Exploring a nanobody's interface with a bacterial DUF4180 protein

The starting design is a nanobody modelled against a bacterial DUF4180 domain-containing protein. It rests on the target's strands and a neighboring helix, using its three variable loops (CDR1, CDR2 and CDR3) and part of its framework.

Target sequence: MNINIIETPKGCISYCKYLDDQVIKTTSDFLEILLTCKTQIIAIDKKTFTDDFFDLKSGLAGEFLQKVSNYRKKLMIIGDFNNLMSNSLKSFIYESNNSGFVLFVENIELGIDLLY

Starting nanobody: QVQLVESGGGLVQAGGSLRLSCAASGFTVGDRSMWWYRQAPGKEREWVAAINSRSGRTWYADSVKGRFTISRDNAKNTVYLQMNSLKPEDTAVYYCNVLLRDDEGDYNQYWGQGTQVTVSA

Here is the predicted structure of the unmutated complex.
């Protein structure tokens, strides 16, 4: 796992990049990232998450967002969210983006604008 | 090759004004959010101003709000920082920067070499 620190108007961000896609499969995998990244704000590419994360019936999205809250972190999931999403997922993302703590955005710049 | 070059710094008396320029090459300024930072001797680098690429919205640190204005000229591929009502505490090296994504999808942050601003009492 490679961590790149990015200075932004909202503070430093840990951009966590994995060489392989879909390496975040369990809540334990995700928790390791939260504990390893020293910054409050963490950015992770969408493709790094298992496909089950984006299926709300799996429960993973709820579990991960709870961990973000419990550890007082902020998270950006970076990717394309414009197509191939269920209405329930679209609503979940909309509400999450409005909260300003866990953001589903196409790029870090937009995430910075939306961070609370 | 991405390059940022700051200019326009200098020595100015308190209450005076300066306009800093950040000339960019290797990317289009209008497509990206651009940020100004400053670093005074012995202090950590601090954010000063931001301009959003898409909306054109601007943000400022509390210490400069109402005195500094960030802007851009897309035709010149340049970002500006207009600094009015300058104070001795504004003395610093001023940097612009950009966050870009490379072909492999990695974020890289690029900084200029900076331009010195010195505000005398």
């Amino acid at each position: 796992m490679n961590i790149n620190i990015i200075e932004t108007p909202k503070g430093c961000i840990s951009y966590c990049k994995y060489l392989d896609d879909q390496v975040i499969k369990t809540t334990s995998d995700f928790l390791e990232i939260l504990l390893t990244c020293k910054t409050q704000i963490i950015a992770i590419d969408k493709k790094t998450f298992t496909d089950d994360f984006f299926d709300l019936k799996s429960g993973l999205a709820g579990e991960f967002l709870q961990k973000v809250s419990n550890y007082r972190k902020k998270l950006m999931i970076i990717g394309d969210f414009n197509n191939l999403m269920s209405n329930s997922l679209k609503s979940f993302i909309y509400e999450s983006n409005n909260s300003g703590f866990v953001l589903f955005v196409e790029n870090i710049e937009l995430g910075i604008d939306l961070l609370y | 090759q991405v390059q940022l070059v700051e200019s326009g710094g200098g020595l100015v008396q308190a209450g005076g004004s300066l306009r800093l320029s950040c000339a960019a090459s290797g990317f289009t300024v209008g497509d990206r959010s651009m940020w100004w930072y400053r670093q005074a001797p012995g202090k950590e680098r601090e954010w000063v101003a931001a301009i959003n690429s898409r909306s054109g919205r601007t943000w400022y640190a509390d210490s400069v709000k109402g005195r500094f204005t960030i802007s851009r000229d897309n035709a010149k591929n340049t970002v500006y920082l207009q600094m009015n009502s300058l104070k001795p505490e504004d003395t610093a090296v001023y940097y612009c920067n950009v966050l870009l994504r490379d072909d492999e999808g990695d974020y890289n942050q690029y900084w200029g070499q900076g331009t010195q601003v010195t505000v005398s009492a």

Residues are numbered sequentially along each chain, not by an antibody numbering scheme. All structures and binding effects here are model predictions, and experiments might show something different.

The nanobody's W35, Y37, R45, W47, Q109 and W111 gather around target E7, T8 and P9, where a strand runs into a loop. CDR1 and CDR2 meet the helix carrying target E109, I112 and D113, while CDR3 reaches across target I6, Y15, K17, D45 and I108. Each mutant is compared with the baseline, the best design so far, which begins as this one.

What does W35K, in the nanobody's CDR1, do?

Prediction: It is expected to hurt binding severely. The tryptophan packs against target T8, P9 and I112, and with lysine the model finds no reliable placement for the nanobody. A thin, charged chain is probably a poor substitute for a broad ring on this largely nonpolar patch.

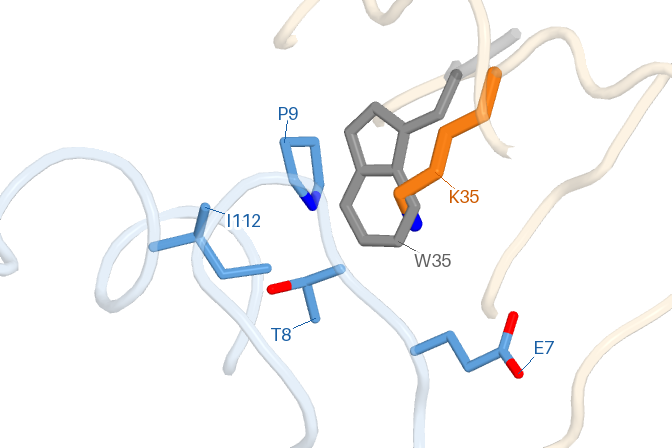
W35K with target E7, T8, P9 and I112, showing the old side chain in gray, the new one in orange and target residues in blue. Dashes in these pictures mark polar contacts in a single prediction; the description keeps to bonds found in a majority of the models.

How does R54Y, in CDR2, fare?

Prediction: Predicted affinity stays about level. The arginine's salt bridge to target E106 gives way to a glancing contact between tyrosine and target E109. Elsewhere, the nanobody's R101 gains a hydrogen bond to target Y15 and its W35 slips off target I112. The salt bridge seems dispensable.

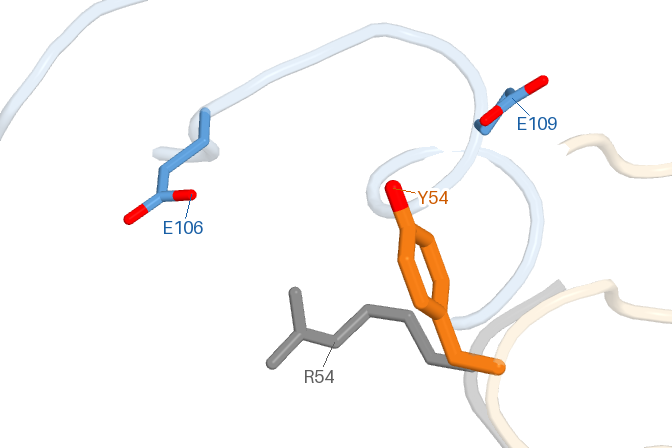
R54Y with target E106 and E109.

What about Y107W, in CDR3?

Prediction: The mutation is predicted to impair binding. The tyrosine packs on target I6, Y15 and I108, and hydrogen bonds to the backbone of I108, while its own backbone bonds to target N4. Tryptophan lies against target Y15, N107 and I108 but makes neither bond, perhaps because its larger ring lacks the hydroxyl tip. The nanobody's D106 also ends up near target D45, pairing like charges.

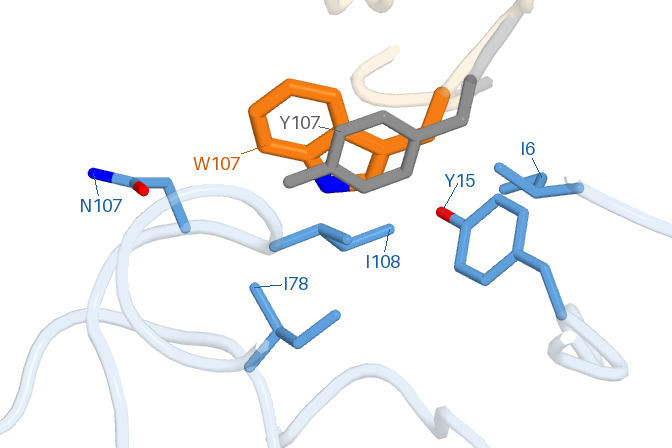
Y107W with target I6, Y15, I78, N107 and I108.

Does N52R, in CDR2, change anything?

Prediction: It is predicted to be harmless, with no gain either. Asparagine hydrogen bonds to target D113, and arginine packs against the same residue and forms a salt bridge. Exposed charge pairs compete with water, which may be why the new one adds so little.

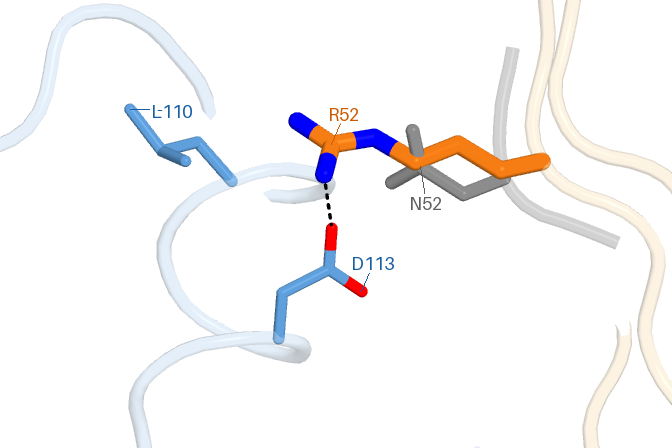
N52R with target L110 and D113.

What happens with R101L, in CDR3?

Prediction: Predicted affinity falls. Arginine forms a salt bridge with target D45, whereas leucine finds no lasting partner. The backbone of the nanobody's G105 also loses its hydrogen bond to target Y15, so the long, positive side chain may help hold the loop in place.

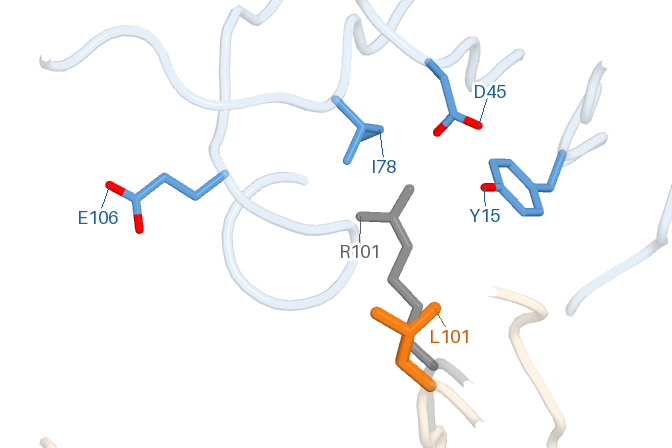
R101L with target Y15, D45, I78 and E106.

How does E104S, further along CDR3, compare?

Prediction: No real change in binding is expected. The glutamate has no consistent contact with the target, and serine only grazes target K17. With little to lose or gain, this position appears peripheral.

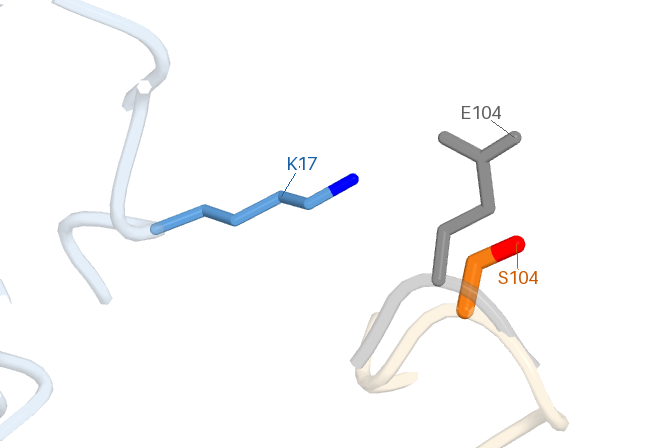
E104S with target K17.

What is the effect of Y107E, in CDR3?

Prediction: The mutation is predicted to be neutral. Glutamate gives up the tyrosine's contacts with target N4 and I6, but packs on target Y15, N107 and I108 and keeps a hydrogen bond to the I108 backbone.

The surroundings shift too. The nanobody's S33 and S53 gain hydrogen bonds to target E109, its R101 trades the salt bridge with target D45 for a bond to the backbone of target E106, and its G105 lets go of target Y15. Gains and losses may roughly cancel.

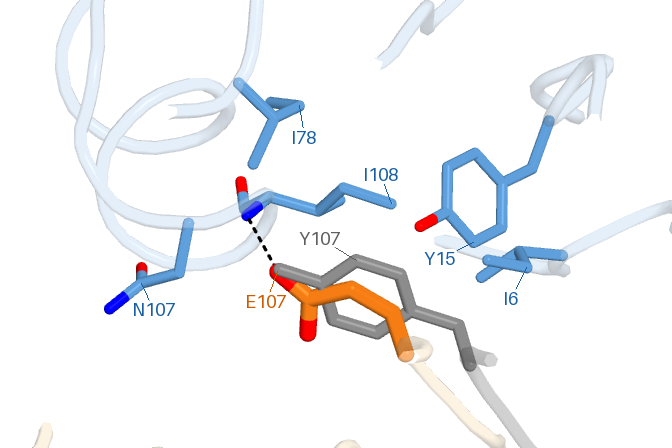
Y107E with target I6, Y15, I78, N107 and I108.

And Y107N, at the same position?

Prediction: This one is expected to hurt. Asparagine retains the backbone bond to target N4 and packs on target Y15 and I108, but loses target I6 and the bond to the I108 backbone. The link from the nanobody's G105 to target Y15 goes as well. Tyrosine and glutamate both bond to the I108 backbone, while tryptophan and asparagine do not, suggesting that this bond matters more than having a ring.

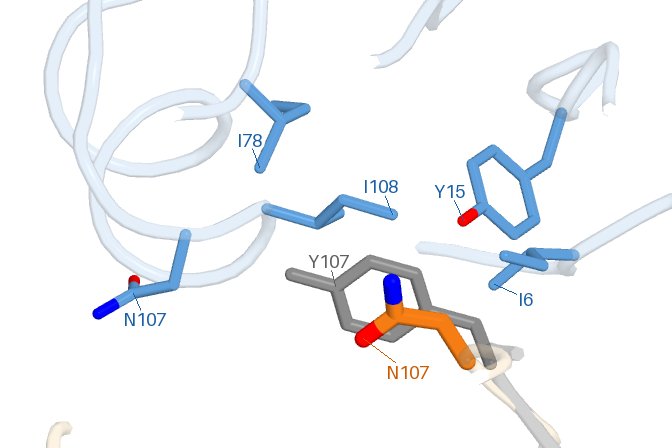
Y107N with target I6, Y15, I78, N107 and I108.

What does Q109I, near the end of CDR3, do?

Prediction: Predicted affinity falls sharply. Glutamine packs against target E7 and hydrogen bonds to its backbone, and with isoleucine the model cannot settle on a dependable complex. Isoleucine's side chain cannot hydrogen bond, so it probably leaves a polar group on the target strand unsatisfied.

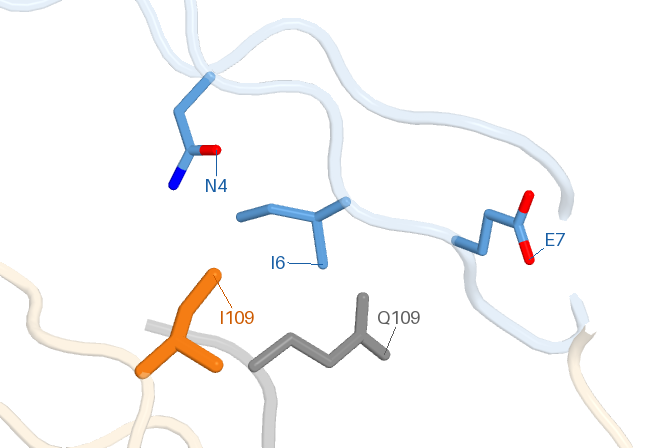
Q109I with target N4, I6 and E7.

How does W35H, in CDR1, turn out?

Prediction: It is predicted to be very harmful. Tryptophan's packing on target T8, P9 and I112 has no clear replacement, because the nanobody's position becomes uncertain. Histidine is aromatic, but likely too small and polar to cover the same surface.

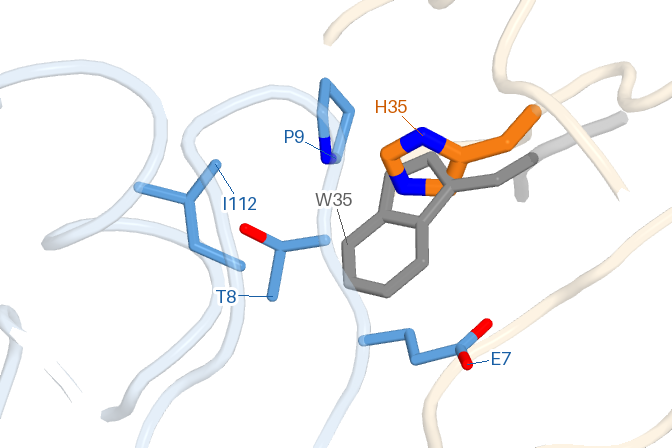
W35H with target E7, T8, P9 and I112.

Does R32K, also in CDR1, make a difference?

Prediction: Binding is expected to stay much the same. Arginine and lysine each just brush target E109. The swap preserves the positive charge and leaves little else to tell them apart.

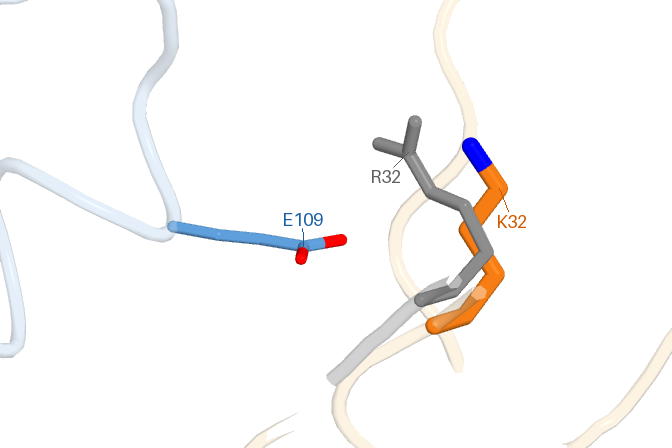
R32K with target E109.

What about N52M, in CDR2?

Prediction: Predicted affinity holds steady. Methionine packs on target D113 in place of asparagine's hydrogen bond. Nearby, the nanobody's R57 forms a salt bridge with that aspartate, while its A50 and W59 pick up contacts with target P9 and K10, respectively. With polar, positive and nonpolar side chains faring alike, position 52 looks permissive.

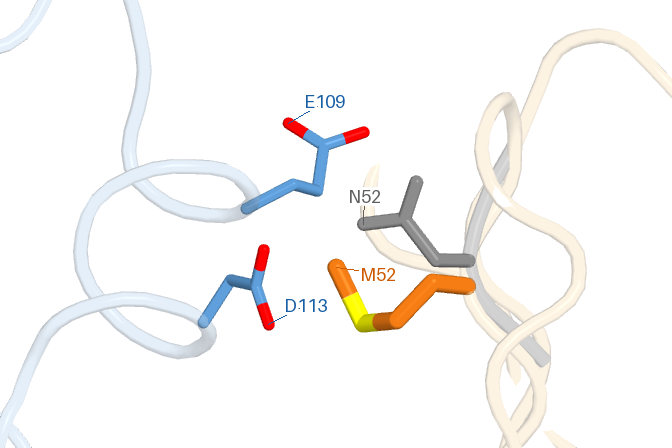
N52M with target E109 and D113.

What comes of W35L, in CDR1?

Prediction: It is predicted to impair binding badly. Leucine still touches target P9 but misses T8 and I112, and the nanobody's N52 loses its hydrogen bond to target D113. A new contact between the nanobody's Q109 and target I6 does not make up for this. Taken with lysine and histidine, leucine suggests that the site needs tryptophan's breadth as well as its nonpolar character.

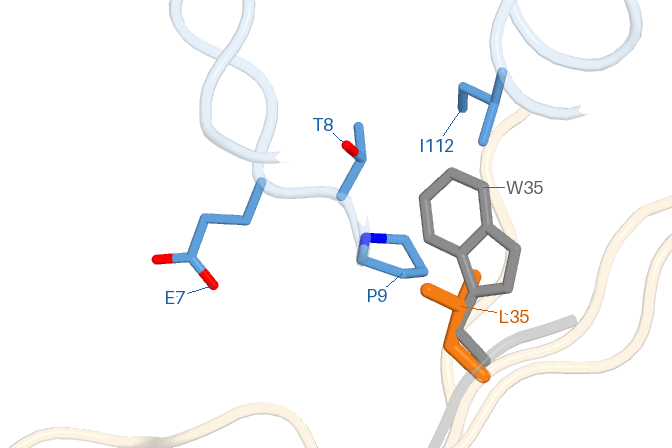
W35L with target E7, T8, P9 and I112.

How does R101E, in CDR3, fare?

Prediction: The mutation is predicted to be harmful. Like leucine, glutamate loses the salt bridge to target D45, finds no stable contact of its own and costs the nanobody's G105 its bond to target Y15. The nanobody's S33 and S53 gain bonds to target E109, apparently without compensating. Since neutral and negative replacements both suffer, losing arginine is a simpler explanation than charge repulsion.

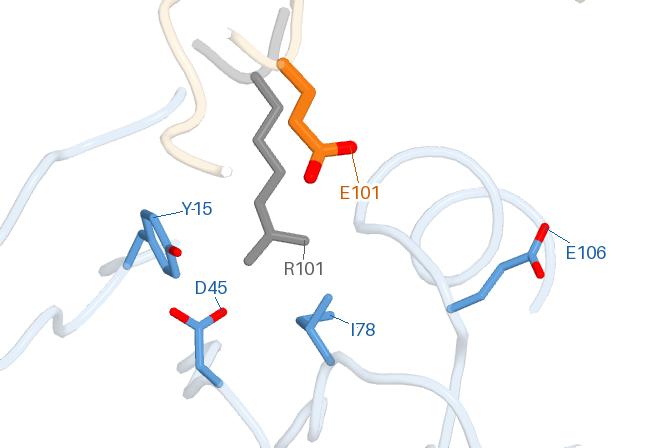
R101E with target Y15, D45, I78 and E106.

What is the effect of D106N, in CDR3?

Prediction: It is predicted to improve binding, and this mutant becomes the baseline. Aspartate packs on target K17 and forms a salt bridge with it. Asparagine gives up the bridge but keeps the packing, adds contact with target Y18, and hydrogen bonds to target Y15 and the Y18 backbone. Its amide can donate as well as accept hydrogen bonds, and it removes a negative charge near target D45, either of which could help.

The neighbors adjust too. The backbone bond to target Y15 passes from the nanobody's G105 to its Y107, which now packs on target I78 instead of I6.

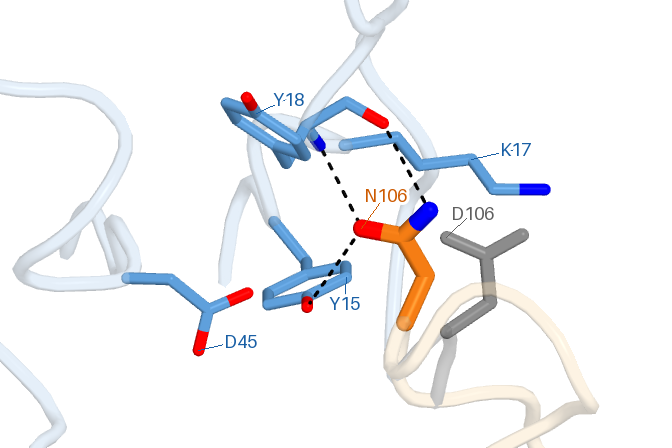
D106N with target Y15, K17, Y18 and D45.

With D106N in place, what does S33Y in CDR1 do?

Prediction: Predicted affinity drops. Serine sits against target E109, and tyrosine extends that contact to target I112, but the nanobody's Y37 loses its packing on target E7. The bulky ring may nudge the neighboring framework out of position, outweighing the added surface.

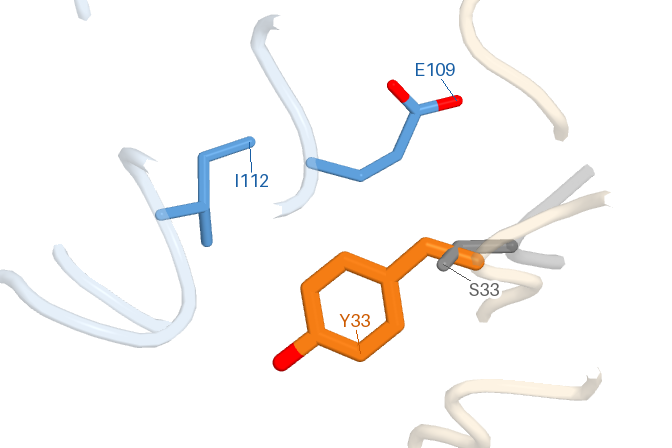
S33Y with target E109 and I112.

How does R32K, in CDR1, fare on this baseline?

Prediction: It is predicted to be harmless, with no benefit. Here the arginine forms a salt bridge with target E109, which lysine only skims, while the backbone of the nanobody's S33 gains a hydrogen bond to that glutamate. Either positive residue seems acceptable.

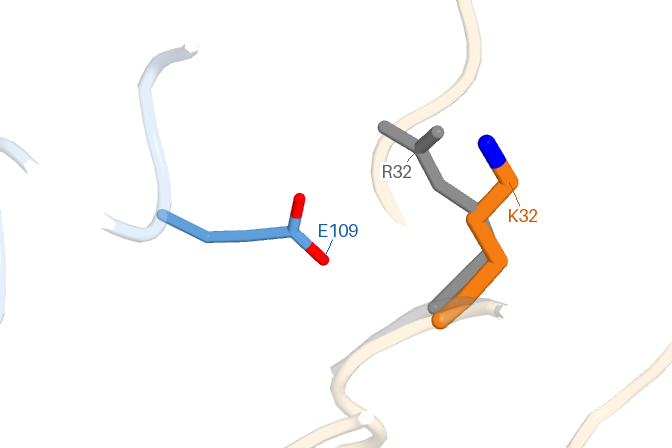
R32K with target E109.

What happens with N106V, in CDR3?

Prediction: It is expected to hurt binding. Valine keeps the packing on target K17 but loses contact with target Y18 and the hydrogen bond to target Y15. It is uncharged like asparagine, so the earlier gain probably owes something to the amide's hydrogen bonds beyond simply removing a charge.

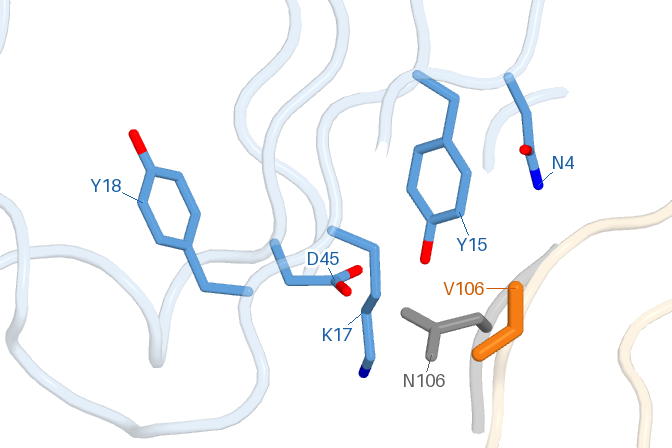
N106V with target N4, Y15, K17, Y18 and D45.

What does N108D, in CDR3, do?

Prediction: The mutation is predicted to be helpful, and it joins D106N in the baseline. Asparagine only grazes target K17, and aspartate only grazes target N4. These faint contacts do not explain the improvement.

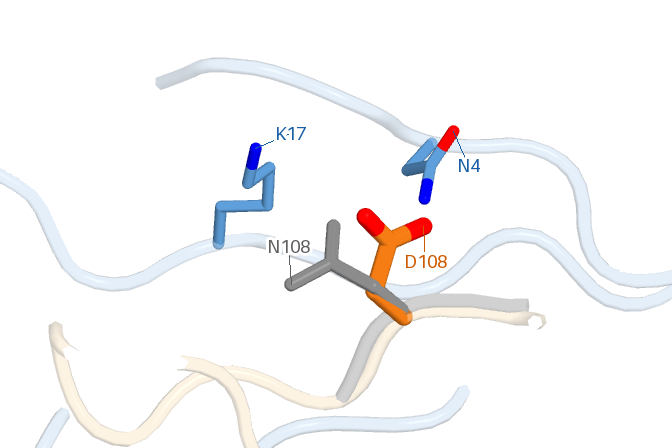
N108D with target N4 and K17.

The best design overall carries D106N and N108D. It is predicted to bind better than the starting nanobody, and the model has moderate confidence in its interface.

Final nanobody: QVQLVESGGGLVQAGGSLRLSCAASGFTVGDRSMWWYRQAPGKEREWVAAINSRSGRTWYADSVKGRFTISRDNAKNTVYLQMNSLKPEDTAVYYCNVLLRDDEGNYDQYWGQGTQVTVSA

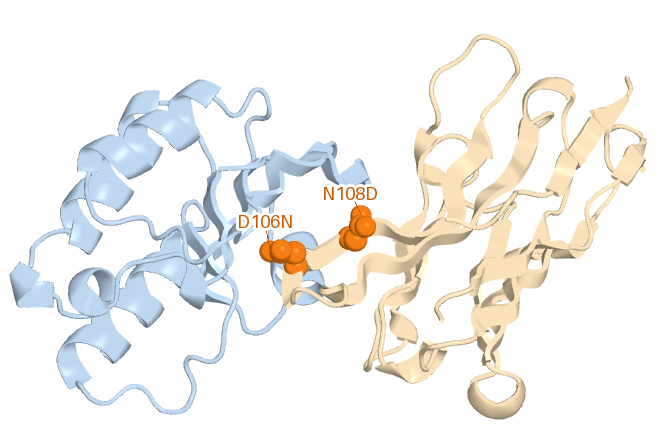
The whole final complex, with the target in pale blue, the nanobody in pale orange and the side chains that differ from the start as orange spheres.

For this target, the predictions favor tryptophan at nanobody position 35, covering target T8, P9 and I112, and glutamine at 109, bonding to the backbone of target E7. Replacing these with the residues tried brings the largest predicted losses. The nanobody's Y37, R45, W47 and W111 also meet this stretch of the target, and its L99 packs on target I6 and I108, though none of these is tested by mutation.

Within CDR3, the predictions favor arginine at 101 facing target D45, and asparagine at 106 bonding to target Y15 and the Y18 backbone. Position 107 appears to need a side chain that can hydrogen bond to the backbone of target I108, as tyrosine and glutamate do. Aspartate is preferred to asparagine at 108, for unclear reasons.

Nanobody positions 32, 52, 54 and 104 tolerate the changes tried, and an extra salt bridge is no guarantee of a predicted gain. The choices to avoid are smaller or charged residues at 35, a bulky ring at 33, tryptophan or asparagine at 107, loss of arginine at 101, and nonpolar side chains at 106 and 109, where the modelled interface uses hydrogen bonds.